NapD from Hyphomicrobiales is a small chaperone that assists the maturation of periplasmic nitrate reductase. The target sequence, which may cover only one domain, is: MMNVCGVLVHARPDRVNSVEAMLAEIPGVETHGQSDNARLVVTIEDTETMSAMDAMSAVNRTDGVVATALVYHEMEPDLDAQTSATEEKPC

The binder is a nanobody that starts as: QVQLVESGGGLVQPGGSLRLSCAASRSISSFFLVGWYRQAPGKERESVASHVLDDGPFYADSVKGRFTISRDNAKNTVYLQMNSLKPEDTAVYYCTTLGRGEGGKSWGQGTQVTVSS

Co-folded model of the target and the binder:
Amino acid sequence: MMNVCGVLVHARPDRVNSVEAMLAEIPGVETHGQSDNARLVVTIEDTETMSAMDAMSAVNRTDGVVATALVYHEMEPDLDAQTSATEEKPC
Amino acid sequence: QVQLVESGGGLVQPGGSLRLSCAASRSISSFFLVGWYRQAPGKERESVASHVLDDGPFYADSVKGRFTISRDNAKNTVYLQMNSLKPEDTAVYYCTTLGRGEGGKSWGQGTQVTVSS
């Protein structure tokens, strides 16, 4: 069982396709399509090479991303992603 | 644990239409995401269409305007209406869900769609 975060990504309208392509290259990130108002839905999970937290940071820094919102967190909702940097965290 | 059963695949000529169905063992209205993936031989799987809670539908760029995702909450069923089918749409199509405290993603066993002249 893997921890999975659902993230809504708002991209610049003229950059949605390039943003989607760049996000899909980030380890642990899967894209789930585009809306008609320049939003993308992605899921982010831990991988051997990149934590979900690092992947989320990479998503936020991607050229053309205007904003992100964490809209879903499956695992153990009472475990805050901000509690400890040294422990394996759900997203 | 949710069980998903896909149906509706088949062989169709280019330009044709198919409607896929995915029956879920639980209410689908509470999942964060319900949607469709596809995987062609020798390729990585790709998301095709997703329904995210009360937001509008999300589609892969390659299927926009041709595919429509919908749901019937009373029947716990998600549909994918596929129009104007092309040979590159040939793949196994999987229904997927995420959410409701079950951890990770769930998906069914898939249904084959073949578009060939």

The site lies mostly on NapD's beta strands, where Val4, Gly6, Leu8, Val41, Thr43, Val71 and Tyr72 form a largely nonpolar surface alongside the polar Glu30, His32, Gln34, Arg39 and Glu74. Residues are numbered sequentially along each chain, not by an antibody scheme. All structures and binding effects here are computed, not measured.

What do F32D+F58Y+G101D, one swap in each CDR loop, do to the starting design?

They are predicted to weaken binding greatly, so the starting design remains the current lead. The binder's Phe32 normally rests on NapD's Gly6, Val71 and Tyr72, Phe58 nestles among target residues including Leu8 and Val41, and the Gly101 backbone hydrogen-bonds to NapD's Glu74. The variant cannot be placed reliably. An acid on a nonpolar patch, an added hydroxyl and an acid beside a glutamate are all plausible culprits.

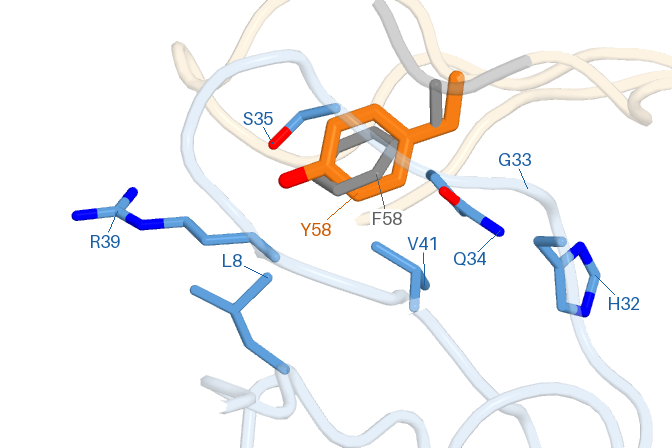
F58Y, with the old side chain gray, the new one orange, and target residues including Leu8, Gln34 and Val41 blue. These views use one predicted model apiece and draw its polar contacts as dashes; the description keeps to bonds found in a majority of the models.

How does F32W+R100H+G103P fare?

This trial is expected to enhance affinity and becomes the current lead. In CDR1, Trp32 keeps the phenylalanine's contacts and also reaches NapD's Val41 and Thr43. In CDR3, His100 makes no lasting contact where arginine only grazed the target, and Pro103 gives up a backbone hydrogen bond to NapD's Glu74. The broader ring is the likeliest benefit, though the trial does not isolate it.

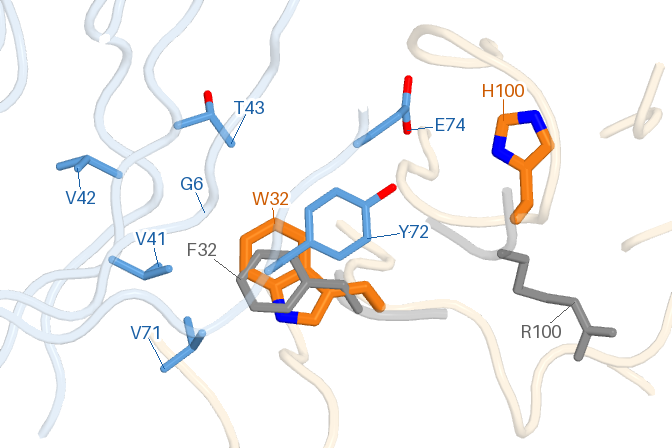
F32W and R100H with target residues including Val41, Thr43, Tyr72 and Glu74.

What happens with K105L in CDR3?

The variant is predicted to bind more weakly and is set aside. The binder's Lys105 forms a salt bridge with NapD's Glu30, whereas leucine leans on NapD's His32. Framework Arg45 picks up the glutamate, but that apparently does not make up for losing the positive charge at position 105.

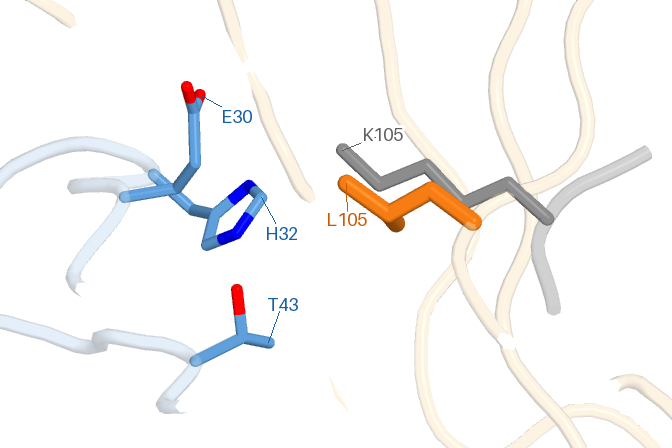
K105L with the target's Glu30, His32 and Thr43.

And G104P, one position earlier?

It is predicted to strengthen binding and is carried forward. The binder's Gly104 hydrogen-bonds to NapD's Glu74 through its backbone, while proline only brushes NapD's Val4. However, the backbones of the binder's Gly99 and Gly101 now bond to the target's Tyr72 and Glu74, respectively. Proline restricts backbone motion, so it may help by holding CDR3 in a useful shape.

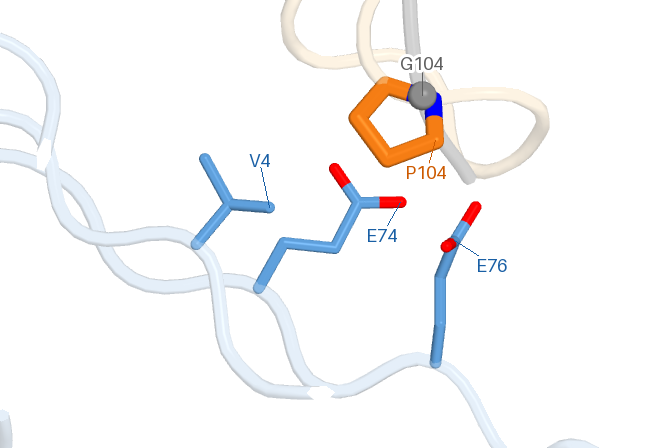
G104P with the target's Val4, Glu74 and Glu76.

What comes of D55S+G99M+G101R?

Predicted binding is essentially unchanged, and the current lead stays. In CDR2, position 55 exchanges a salt bridge with NapD's Arg39 for a glancing contact with its Leu8. In CDR3, Met99 and Arg101 keep the glycines' backbone hydrogen bonds, which need no particular side chain. Either the salt bridge is dispensable here or the swaps offset one another.

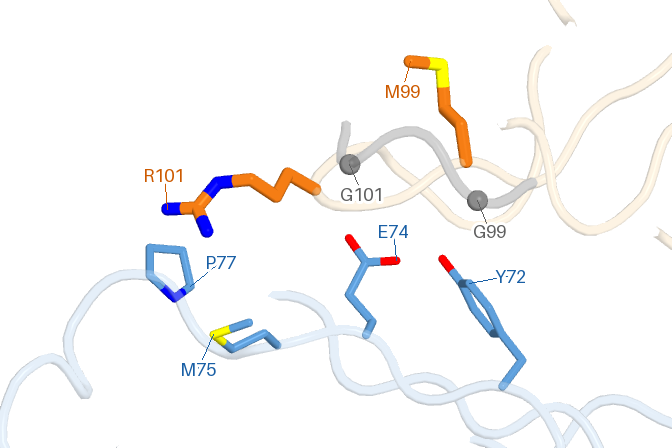
G101R and G99M with the target's Tyr72, Glu74, Met75 and Pro77.

Where does S30G+W32F+D55Y leave the design?

It is less likely to bind, by the model, and the swaps are dropped. Returning to Phe32 gives up NapD's Val41 and Thr43, while Tyr55 trades the salt bridge for contact with the target's Leu8 and Val71. CDR1 position 30 has no stable contact either way. The smaller ring at 32 and the added bulk at 55 could each contribute.

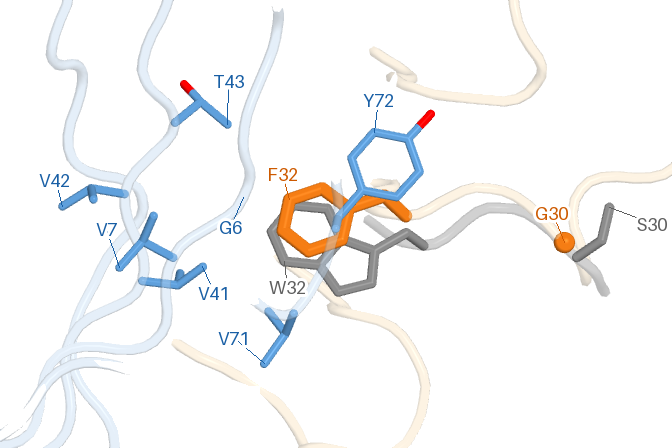
W32F and S30G with target residues including Gly6, Val41, Thr43 and Tyr72.

What about W32L on its own?

This swap is expected to reduce affinity sharply and is not kept. The binder's Trp32 spans NapD's Gly6, Val41, Thr43, Val71 and Tyr72. Leucine reaches only Val71, and the nanobody settles into a different pose. Because the target's Gly6 has no side chain, it probably leaves a hollow that a broad, flat ring fills better than a branched chain.

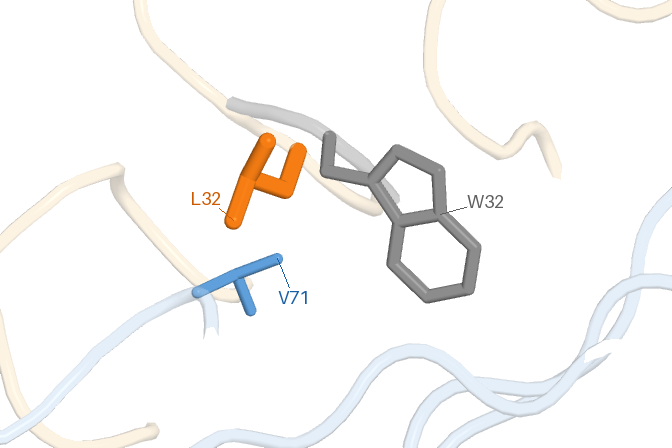
W32L with the target's Val71, the earlier binder overlaid on the variant's pose.

How does D55E+L98F+G99S compare with the current lead?

It is predicted to bind more tightly and takes over as the current lead. The longer Glu55 keeps the salt bridge to NapD's Arg39 and adds a backbone hydrogen bond to it. In CDR3, Leu98 touches only the target's Val4, but Phe98 also meets His32, Thr43 and Tyr72. Ser99 retains the backbone bond to that tyrosine, and framework Tyr37 gains contacts with NapD's Glu30 and His32. Fuller packing and added polar bonds may share the credit.

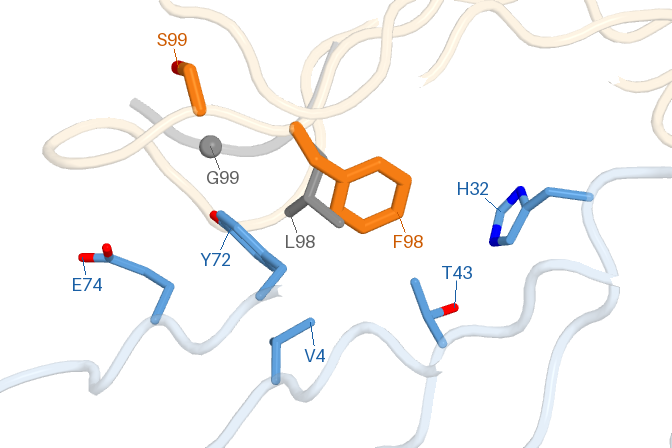
L98F and G99S with the target's Val4, His32, Thr43, Tyr72 and Glu74.

What is the effect of S50L in CDR2?

The model makes binding far less likely and finds no dependable pose, so serine stays. The binder's Ser50 hydrogen-bonds to the backbone of NapD's His32. Leucine has no hydroxyl to offer, and it is probably too large for a spot so close to the target's main chain.

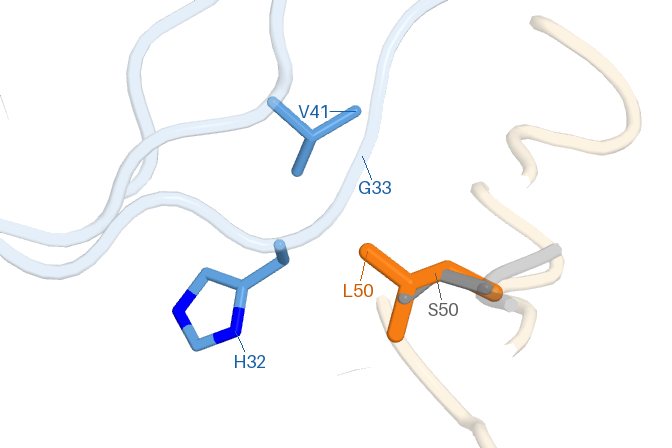
S50L with the target's His32, Gly33 and Val41.

What does E55F do in the same loop?

It is predicted to weaken binding markedly and is discarded. Phe55 lies against NapD's Leu8 and Val71 instead of pairing with its Arg39, and the binder's Trp32 loses touch with the target's Val41 and Val71. Since serine at 55 is tolerated in an earlier combination, lost charge may not be the whole explanation. The ring may also compete with the tryptophan for space.

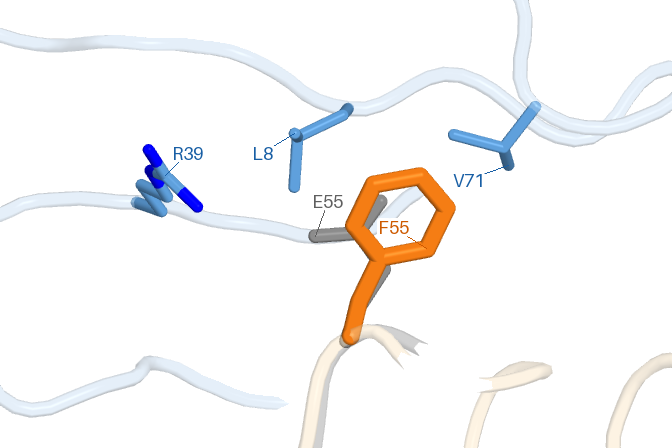
E55F with the target's Leu8, Arg39 and Val71.

What if W32F+F98L+P104G restores the starting residues at those positions?

Much weaker binding is predicted, and the current lead stands. Phe32 falls short of NapD's Val41 and Thr43, Leu98 holds only the target's Val4, and Gly104 loses the proline's contact with that valine. The binder's Ser50 also loses its hydrogen bond. This supports the larger rings and the proline as a group, without showing the share of each.

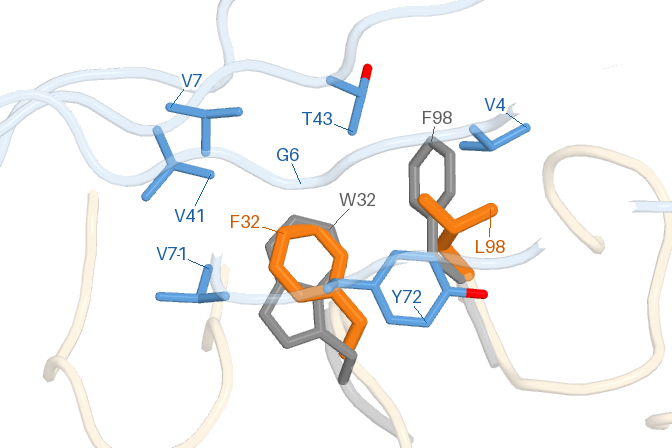
W32F and F98L with target residues including Val4, Val41, Thr43 and Tyr72.

How does the design respond to Y59I+S99P+P104I?

These swaps are expected to reduce affinity and are left behind. In CDR2, Ile59 preserves the backbone pairing with NapD's Gln34. Pro99, which has no amide hydrogen and limits the loop's shape, loses the backbone bond to the target's Tyr72, and Ile104 comes away from the target's Val4. Framework Tyr37 also loses its hydrogen bonds. A reshaped CDR3 is one plausible cause.

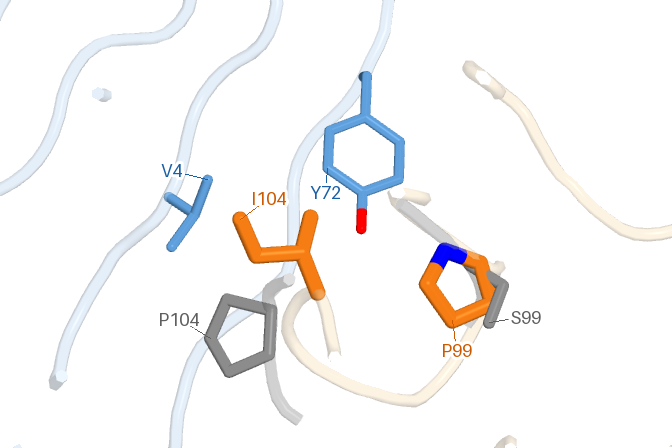
S99P and P104I with the target's Val4 and Tyr72.

What follows from S50R+V52M+F98Y?

The variant is much less likely to bind, by the model, and is not adopted. Arginine replaces the small Ser50, methionine lengthens a CDR2 side chain already touching NapD's Val41, and tyrosine adds a hydroxyl to the well-packed Phe98. Crowding is a reasonable guess, but the variant's pose is too uncertain to show where.

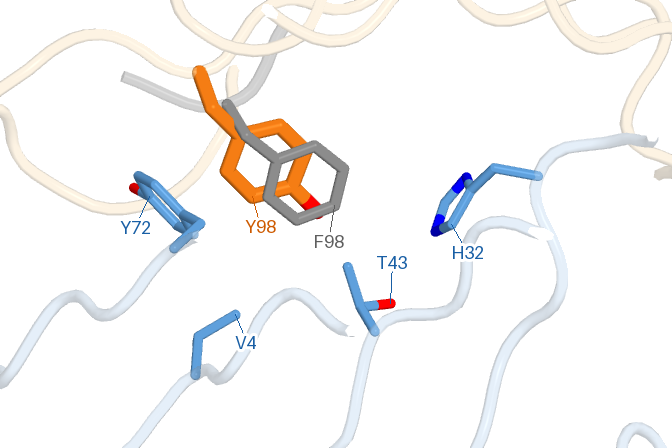
F98Y with the target's Val4, His32, Thr43 and Tyr72, the variant overlaid on the earlier design's pose.

How does F58G play out?

A large drop in affinity is expected, so phenylalanine is retained. The binder's Phe58 sits among NapD's Leu8, Gly33, Gln34, Ser35, Arg39, Leu40 and Val41, whereas glycine merely skims the target strand from His32 to Ser35. Framework Lys64 also loses its hydrogen bond to NapD's Gln34. Removing the ring presumably leaves this pocket empty, and new contacts from Glu55 to the target's Ser35 do not compensate.

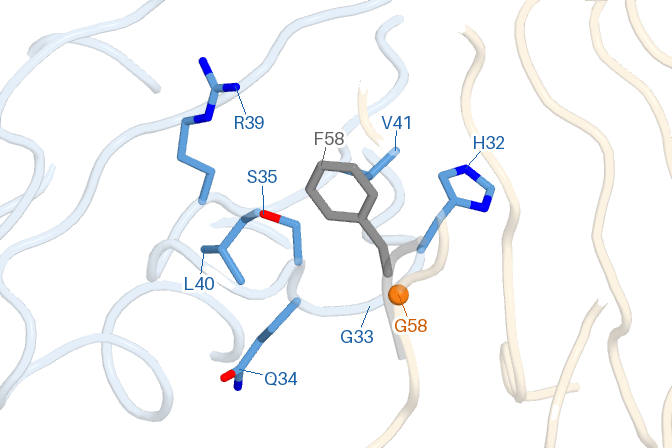
F58G with target residues including Gly33, Gln34, Ser35, Arg39 and Val41.

What does the model make of S50T+H100W+K105R?

It predicts far weaker binding, and the current lead is unchanged. Thr50 keeps the bond to the backbone of NapD's His32 and also presses on that residue, which the binder's Phe98 no longer touches. Trp100 rests on the target's Tyr72, giving up the hydrogen bond that His100 makes to NapD's Glu74 in the current lead. Arg105 preserves the salt bridge. Crowding at 50 or the lost bond at 100 could be responsible, but neither is isolated.

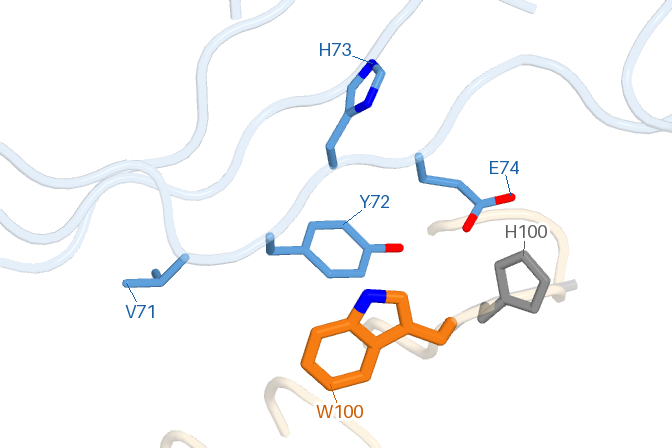
H100W with the target's Val71, Tyr72, His73 and Glu74.

And the combination Y59D+F98L+S99N?

This trial is predicted to weaken binding substantially and goes no further. Asp59 and Asn99 maintain their backbone bonds, but Leu98 touches only NapD's Tyr72, abandoning its Val4, His32 and Thr43. The binder's Trp32 also slips off the target's Thr43. The thinner packing fits a preference for phenylalanine at 98, although the other swaps, including the new charge at 59, may matter too.

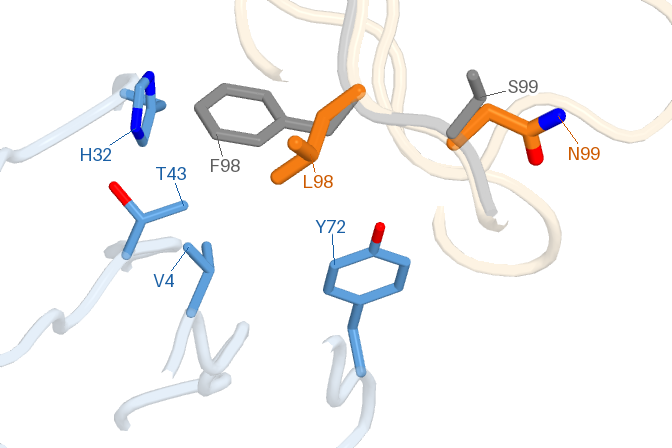
F98L and S99N with the target's Val4, His32, Thr43 and Tyr72.

What happens with F58W?

By the model, the nanobody becomes far less likely to bind, and the swap is rejected. No trustworthy pose emerges, so the new contacts are unknown. Taken with the glycine result, this suggests that the pocket around NapD's Leu8, Gly33 and Val41 needs filling but has no room for tryptophan's fused rings.

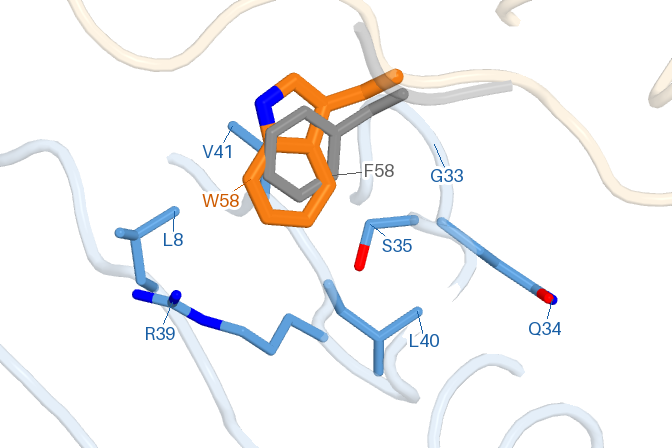
F58W with target residues including Leu8, Gly33, Arg39 and Val41.

How does K105R do by itself?

It is expected to enhance affinity and joins the current lead. Lysine and arginine both form a salt bridge with NapD's Glu30, so the contacts do not explain the gain, though arginine's flat guanidinium group may meet the carboxylate at a better angle. The result also points to the swaps at 50 or 100 as the trouble in S50T+H100W+K105R.

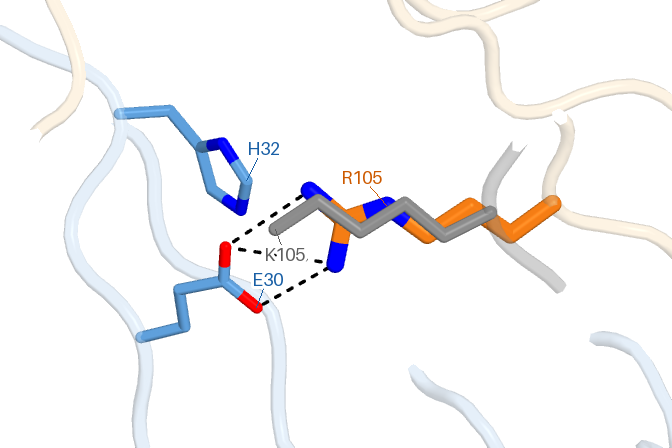
K105R with the target's Glu30 and His32.

What results from P57Q+S99M+R105Y?

The variant is predicted to bind much more weakly and is not kept. CDR2 position 57 stays at the fringe of the interface, while Met99 loses the backbone bond to NapD's Tyr72 and Tyr105 forfeits the salt bridge without finding another partner. The binder's Pro104 also lifts off the target's Glu74 and Glu76. As methionine at 99 is tolerated earlier, the lost charge is the stronger suspect, though it is not tested alone here.

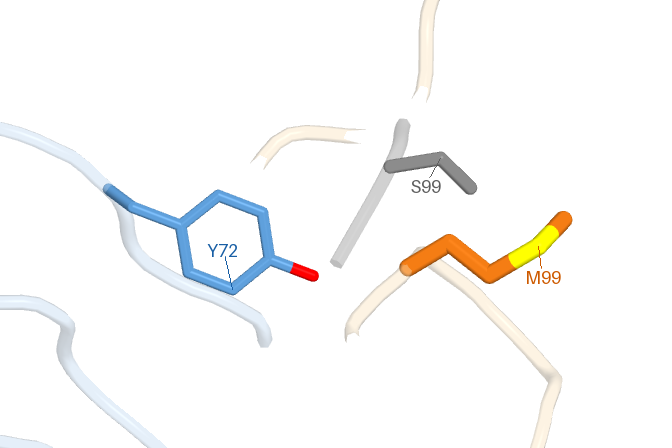
S99M with the target's Tyr72.

Which design comes out best overall?

It is the one carrying F32W+D55E+L98F+G99S+R100H+G103P+G104P+K105R, which has a confidently modelled interface and is predicted to bind far more tightly than the start. Its sequence is: QVQLVESGGGLVQPGGSLRLSCAASRSISSFWLVGWYRQAPGKERESVASHVLDEGPFYADSVKGRFTISRDNAKNTVYLQMNSLKPEDTAVYYCTTFSHGEPPRSWGQGTQVTVSS

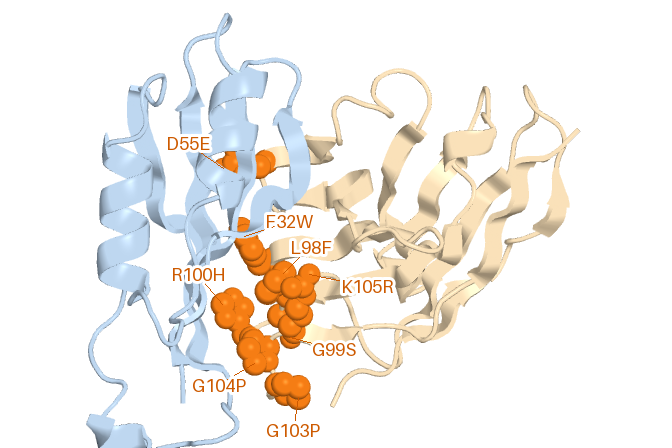
The whole final complex, with the target pale blue, the binder pale orange, and side chains that differ from the start as orange spheres.

What, then, does NapD want from a binder?

The predictions favor aromatic side chains, each sized to its spot. Tryptophan at binder position 32 covers the surface around NapD's Gly6, phenylalanine at 58 fills the pocket by its Leu8 and Val41, and phenylalanine at 98 spans its Val4, His32, Thr43 and Tyr72.

Around these rings, they favor arginine at 105 facing the target's Glu30, a small serine at 50 against the backbone of its His32, and proline at 104, probably to shape CDR3. Glutamate at 55 suits NapD's Arg39, though its advantage over aspartate is never isolated. Binder positions 59 and 99 bond through their backbones, and those bonds survive several different side chains.

The predictions argue against shrinking the rings, enlarging the residue at 50 or 58, placing an aromatic at 55, or removing the positive charge at 105. Proline at 99 also looks unfavorable, though it is tried only alongside other swaps.